Changing a minibinder for an Mrr-like domain, one residue at a time

The starting design is an 86-residue, mostly helical minibinder that sits against the Mrr-like N-terminal domain of a Paucilactobacillus restriction system protein. The structures and binding effects described here are all inferred by computation, and none has been observed in an experiment.

Target: MDYRYGIGRQISRQEATQDGIPFDELELFNSKTRLGDQKAVVAILKFLQATDKSVSWDALLKGATNDELFSDDERETNLKFIRYNIILAMRNLEVAGFTKRIDESTFTLTTKGRDVVLSTFDVWQDVYRISIVRLYHLRVSNDESEKLKYEVIFKFKIKNRDN

Starting design: KKKKLVKLSDEKKEKLKAIIRYFKKEVRSHPEVFNPKEGFDEVDAEDLLDHFEDKIDKDEMTEIDYNNMINTFGRFRDIVFIYILR

Backbone model:
Amino acid sequence: MDYRYGIGRQISRQEATQDGIPFDELELFNSKTRLGDQKAVVAILKFLQATDKSVSWDALLKGATNDELFSDDERETNLKFIRYNIILAMRNLEVAGFTKRIDESTFTLTTKGRDVVLSTFDVWQDVYRISIVRLYHLRVSNDESEKLKYEVIFKFKIKNRDN
Amino acid sequence: KKKKLVKLSDEKKEKLKAIIRYFKKEVRSHPEVFNPKEGFDEVDAEDLLDHFEDKIDKDEMTEIDYNNMINTFGRFRDIVFIYILR
């Protein structure tokens, strides 16, 4: 469906469930319940906005994980989930243009990341939707040099569609 | 400190476990897109799914666990949609 990811390709309910994913459950899961993803993005940007210096990957992961948006109870019982979300949020933030690498393991904000007002921006529309669309366009692109750029940065292969 | 547990009907449990089984299949088939290599060996996508399934089976799922599981399903759906589906 176009509105699901904003990528211009409509998916029927049957296509969405052909491999056992219930369509109705997926709709519920995408729009109102992504608090962990939202917290991860805000924690990362808040940490980076608090300094004008670049930061190492380890410092960023530790700093974002310790943000007060996560309760002590949540860190005690769901630390792996929090860390996983922060790791993947960094990927989306870089693709959406909020962060950049100075080198392999050192990060800073772009102008866009520096200027964003964290209390009012829409994490889904401004970060995840943009990054999903860009990654999908790269997946279907014939430009192998652009695909390689992201694969080197994120250390995984972007798979081409069959056919 | 005892937390309030989410009540899950047998029907809801089966739906959630079907989603977990589907994502375990995808994680096992495509580990490179679910498990980024930036030195994050501490968290494994299948281990995260096992964690939630264990909470379902034991009736130990808190509201925090439930919300985090639903978030994980949405994140994994994004990965499948971007990298795996035709």

The binder's third helix runs along the target from Glu74 and Asn78, past the stretch from Arg34 to Asp37, to Ile132 and Leu135. Its second helix meets the target's Lys80, Phe81 and Tyr84, while the loop before that helix reaches Trp57, Ile87 and Phe156. The first helix lies near the target's Ile21 and Glu25. Each candidate makes one change to the incumbent, the best design so far, and is compared with it.

The first candidate has isoleucine in place of Val33, a binder loop residue that only grazes the target's Arg91, Phe156 and Lys157. The change is predicted to boost binding, and this becomes the incumbent. Ile33 packs against Phe156, probably because it adds a little reach while keeping valine's branch next to the backbone.

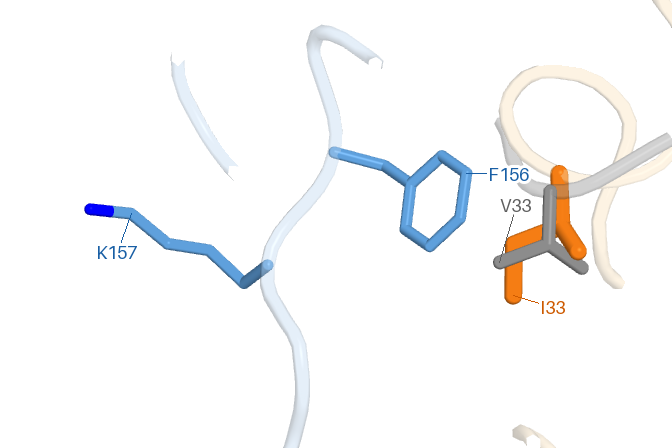
Isoleucine in place of Val33 near the target's Phe156 and Lys157, with the old side chain gray, the new one orange and target residues blue. Each close-up shows one of several predicted models, with close polar atoms joined by dashes; the text counts only contacts that most of the models share.

Next comes aspartate in place of Asn68, which hydrogen-bonds from the third helix to the target's Asn78 and rests on Phe81. Predicted binding is much weaker. Asp68 keeps both contacts, but the binder shifts and its Ile33 leaves Phe156. The new negative charge lies close to the target's Glu74, and repulsion may be part of the problem.

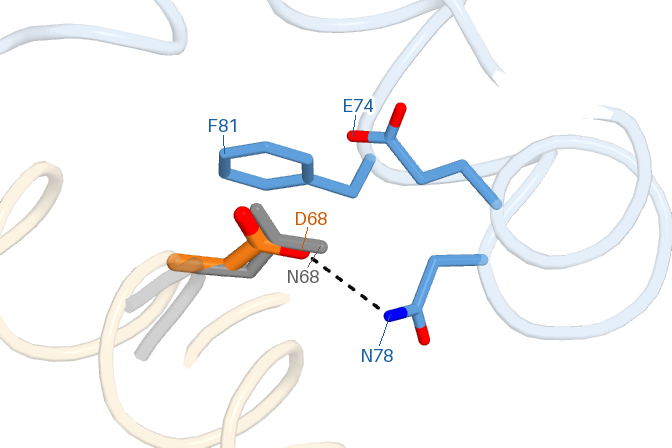
Aspartate in place of Asn68, with the target's Glu74, Asn78 and Phe81.

Another candidate puts histidine in place of the same Asn68, the partner of the target's Asn78 and Phe81. It is a far poorer predicted binder. His68 hydrogen-bonds to Glu74 and Asn78 and still packs on Phe81, yet the binder again moves. Extra contacts do not ensure a better fit: this site seems to want a side chain that is both small and neutral.

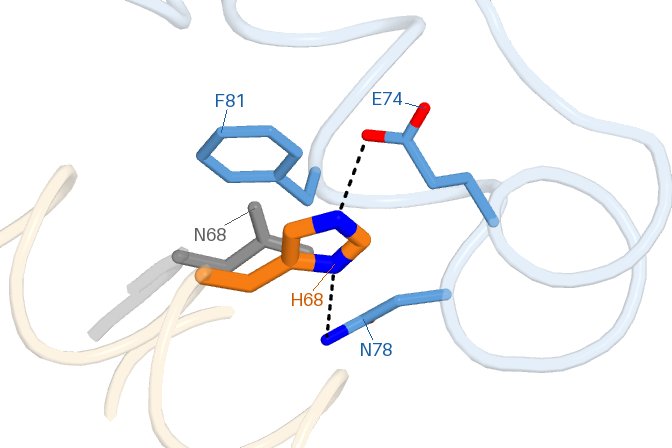
Histidine in place of Asn68, beside the target's Glu74, Asn78 and Phe81.

Near the binder's C-terminus, isoleucine is tried in place of Leu85, whose backbone hydrogen-bonds to the target's Arg139. By the model, this candidate is less likely to bind. Ile85 retains that backbone bond and adds one to Arg161, so the contacts do not explain the decline.

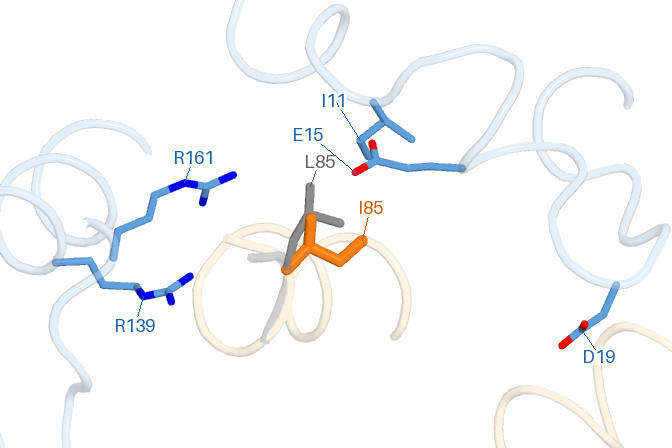
Isoleucine in place of Leu85, with target residues including Arg139 and Arg161.

Back on the third helix, serine goes in place of Asp65, which hydrogen-bonds to the target's Asn78. The change is predicted to diminish binding sharply. The model cannot place this binder with confidence, so there are no new contacts to interpret. Serine may be too short to stand in for aspartate here.

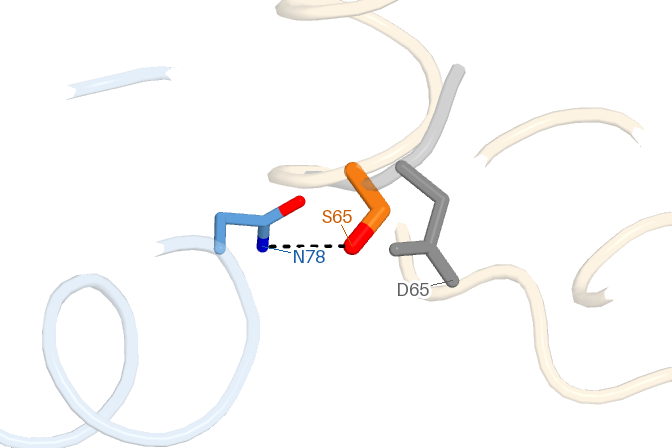
Serine in place of Asp65, with the target's Asn78.

The next change is leucine in place of Asp78, a binder residue that forms a salt bridge with the target's Arg34 and touches Ile132. Predicted binding falls steeply. Leu78 packs against Phe29 and Ile132, but the salt bridge is gone and the binder sits differently. Hydrophobic contact appears to be a poor substitute for pairing with the arginine's charge.

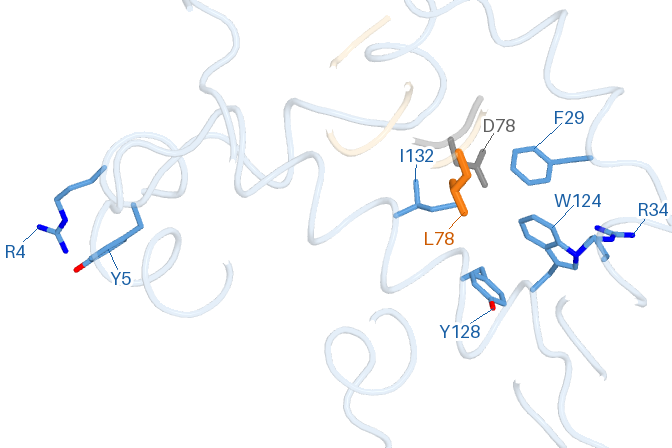
Leucine in place of Asp78, among target residues including Phe29, Arg34 and Ile132.

In the long loop, glycine is put in place of Glu32, which lies against the target's Phe156. The result is much less likely to bind, by the model. Gly32 holds no lasting contact, its neighbor Ile33 also loses Phe156, and the binder changes position. Removing the side chain probably costs packing and loosens the loop, a loss that new salt bridges from the first helix do not make up.

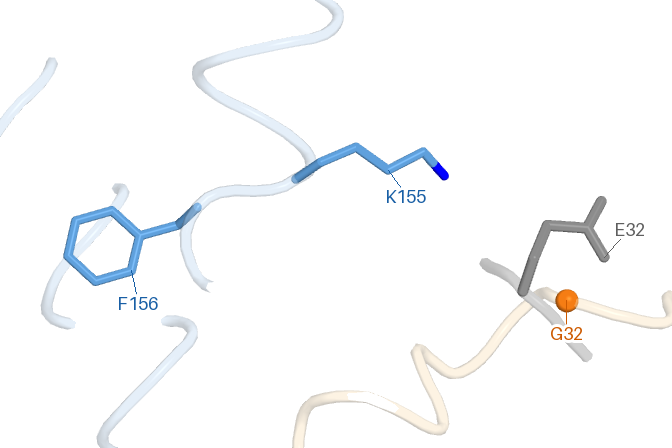
Glycine in place of Glu32, near the target's Lys155 and Phe156.

Tyrosine in place of the binder's Phe81 adds a hydroxyl to a ring that only brushes the target's Tyr136, Arg139 and Arg161. Predicted binding is about the same, and the incumbent stays. Tyr81 packs against the target's Phe29, while the binder's Glu32 loses Phe156. Gains and losses may simply balance.

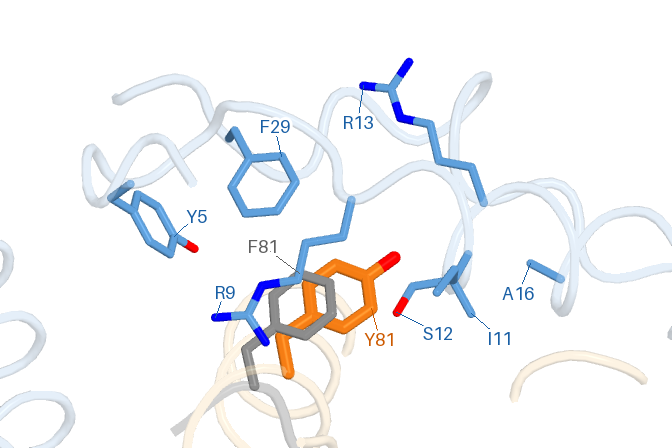
Tyrosine in place of Phe81, with target residues including Tyr5, Ile11 and Phe29.

On the first helix, phenylalanine goes in place of Ile19, which here touches the target's Leu26. The model finds little difference in binding, so the change is not kept. Phe19 rests on the target's Phe29 instead, apparently trading one hydrophobic contact for another of similar worth.

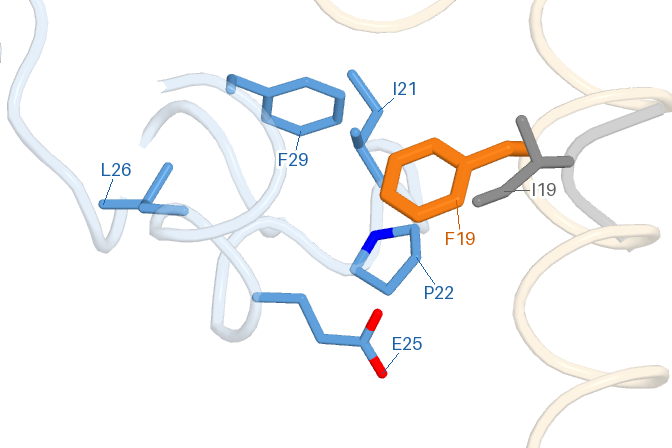
Phenylalanine in place of Ile19, near target residues including Ile21, Leu26 and Phe29.

Then comes glutamine in place of Arg77, whose long side chain lies against the target's Phe23 and Phe29. This is a much poorer predicted binder. Gln77 touches Ser12 and leaves both rings. Arginine's flat, positively charged tip can interact favorably with aromatic rings, and a shorter, neutral amide may not replace it.

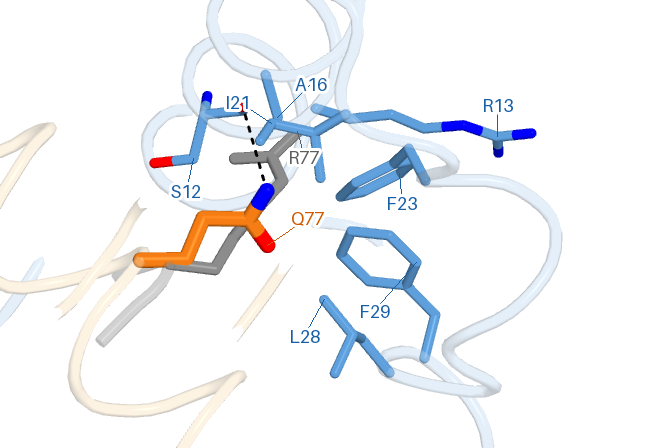
Glutamine in place of Arg77, with target residues including Ser12, Phe23 and Phe29.

Returning to the loop, a candidate has leucine in place of Ile33, which packs against the target's Phe156. Predicted binding is far weaker. Leu33 still touches Phe156, but the binder's Asn71 loses hydrogen bonds to the target backbone at Thr33 and Leu35, and its Ile82 loses Leu135. The local contact does not explain this. Valine and isoleucine both branch next to the backbone, which may hold the loop in a shape that leucine does not.

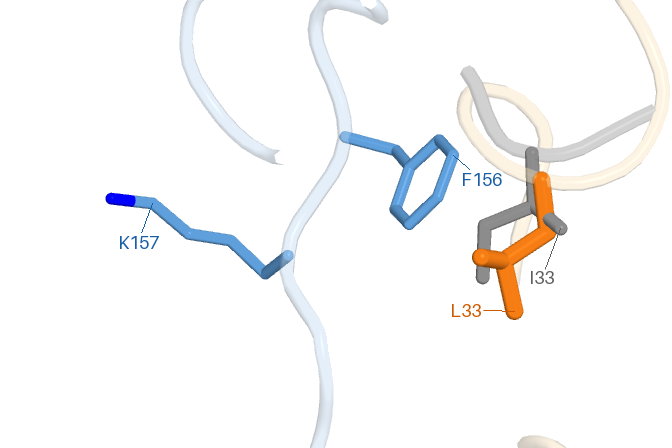
Leucine in place of Ile33, beside the target's Phe156 and Lys157.

Phenylalanine in place of Arg77 brings a ring to the position that contacts the target's Phe23 and Phe29. The change is predicted to diminish binding greatly. Phe77 packs against both and adds Tyr5, while the binder's Ile33 and Glu38 lose their contacts with Phe156 and Ile87. Taken with glutamine, this suggests that arginine's combination of length, flexibility and charge matters more than packing alone.

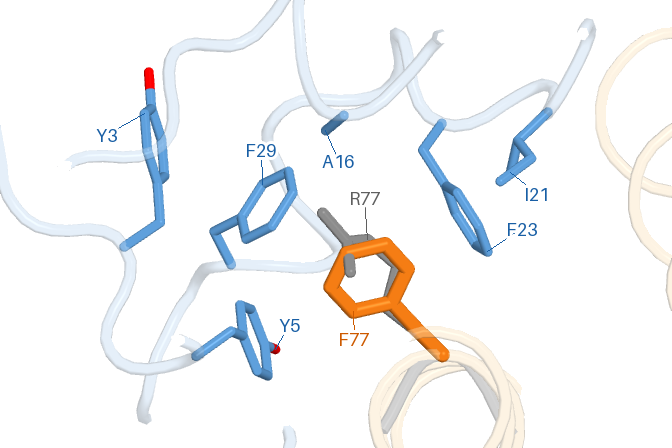
Phenylalanine in place of Arg77, among target residues including Tyr5, Phe23 and Phe29.

The next candidate has asparagine in place of Arg75, which forms a salt bridge with the target's Asp37, hydrogen-bonds to Asn85 and packs against Tyr84 and Leu88. Predicted binding is stronger, and this becomes the incumbent, carrying Ile33 with it. Asn75 hydrogen-bonds to Arg34 and Asp37 and still touches Leu88. Elsewhere, the binder's Leu48 gains contact with Lys80 and its Phe81 with Ile132. A compact amide can both donate and accept hydrogen bonds, so it may suit this mix of charges better than a second arginine beside the target's own.

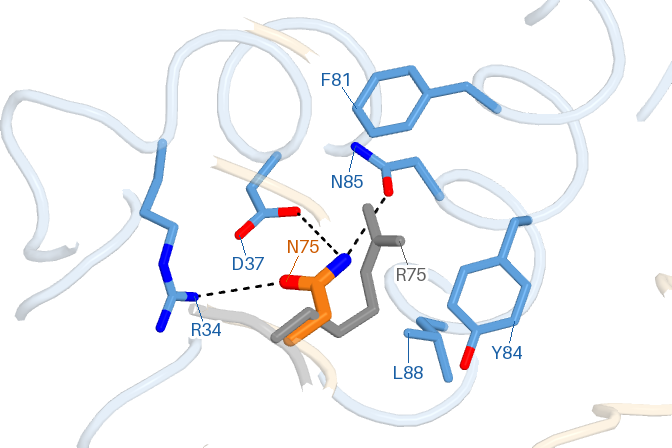
Asparagine in place of Arg75, with target residues including Arg34, Asp37 and Leu88.

Leucine is then tried in place of Ile70, which only skims the target's Phe29 and Thr33. Predicted binding hardly moves, and isoleucine stays. Leu70 packs against Thr33, but this contact seems to contribute little.

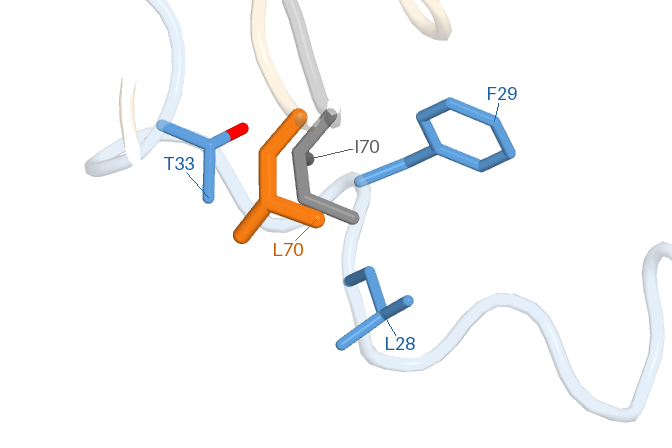
Leucine in place of Ile70, near the target's Leu28, Phe29 and Thr33.

On the second helix, glutamate goes in place of Asp47, which lies against the target's Lys80 and forms a salt bridge with it. The candidate is about as likely to bind, by the model, and is not adopted. Glu47 makes the same contacts, presumably because a flexible lysine can meet an acid of either length.

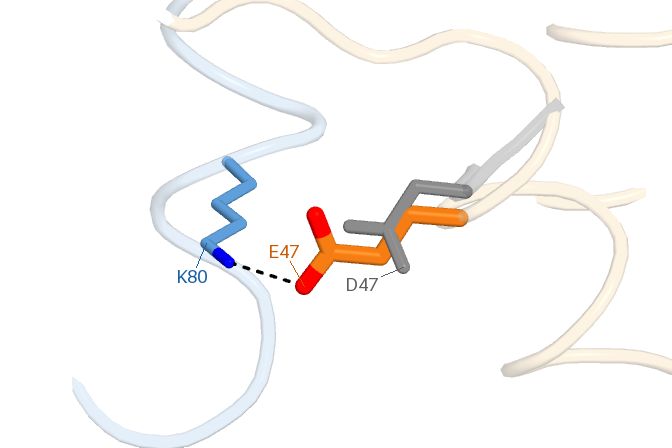
Glutamate in place of Asp47, with the target's Lys80.

Valine in place of Ile70 shortens the side chain that brushes the target's Phe29 and Thr33. It is neither a better nor a poorer predicted binder to any real degree, and the incumbent stands. Val70 makes only glancing contact with Leu28 and Thr33. With all three branched hydrophobic residues faring alike, the position looks peripheral.

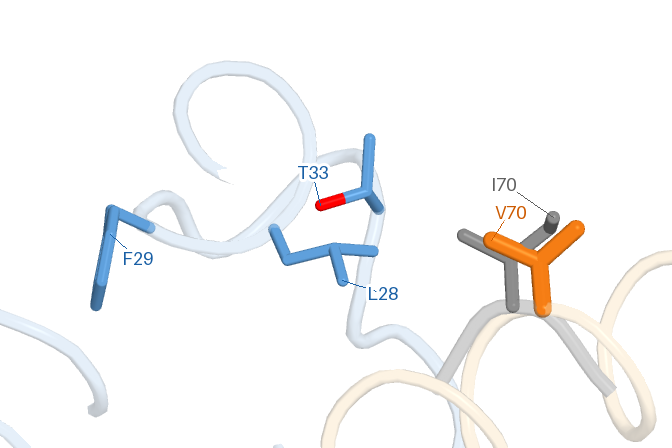
Valine in place of Ile70, near the target's Leu28, Phe29 and Thr33.

On the first helix, a candidate has tryptophan in place of Lys15, which forms a salt bridge with the target's Glu25. Predicted binding is much weaker. Trp15 finds no stable partner, and the binder shifts, its Ile19 leaving Ile21 and its Ile33 leaving Phe156. The lost charge pair and the added bulk could both be responsible.

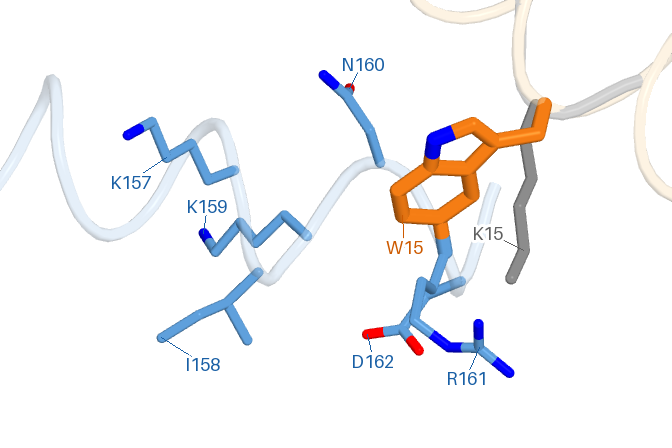
Tryptophan in place of Lys15, with the old binder laid onto the new pose and the target's Lys157 through Asp162 drawn.

The best design overall keeps two changes, isoleucine in place of Val33 and asparagine in place of Arg75. It is a far better predicted binder than the starting design, and the model is confident of its interface.

Final design: KKKKLVKLSDEKKEKLKAIIRYFKKEVRSHPEIFNPKEGFDEVDAEDLLDHFEDKIDKDEMTEIDYNNMINTFGNFRDIVFIYILR

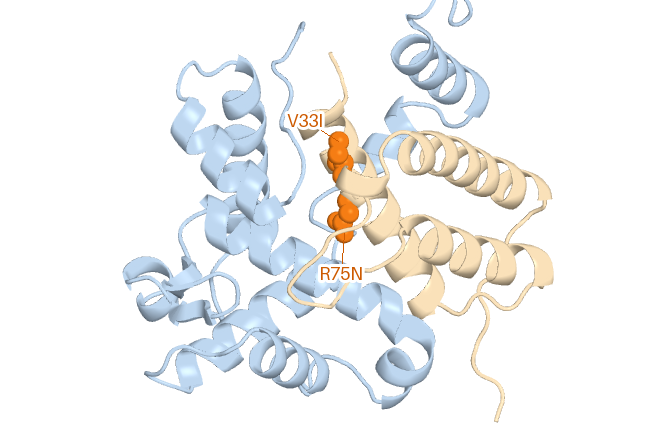
The whole final complex, with the target pale blue, the binder pale orange and the side chains that differ from the start as orange spheres.

Against this target, the predictions favor a third helix with closely matched polar side chains. That means Asp65 and a small, neutral Asn68 facing the target's Asn78, Asn75 between its Arg34 and Asp37, and Asp78 paired with Arg34. Arginine is preferred at binder position 77. In the loop, Glu32 and Ile33 should lie against the target's Phe156, and on the first helix Lys15 should meet Glu25. The binder's Asn71, bonded to the target backbone from Leu35 to Asp37, and its hydrophobic Leu48, Phe76 and Ile82 also sit in the modelled interface, though no candidate tests them.

The predictions leave room for either acid at binder position 47, any of the branched hydrophobic residues at 70, isoleucine or phenylalanine at 19, and phenylalanine or tyrosine at 81. They disfavor negative charge or extra bulk at 68, serine at 65, glycine at 32, and hydrophobic replacements for the charged residues at 15, 77 and 78. They also caution against treating leucine and isoleucine as interchangeable, since position 33 prefers isoleucine and position 85 leucine.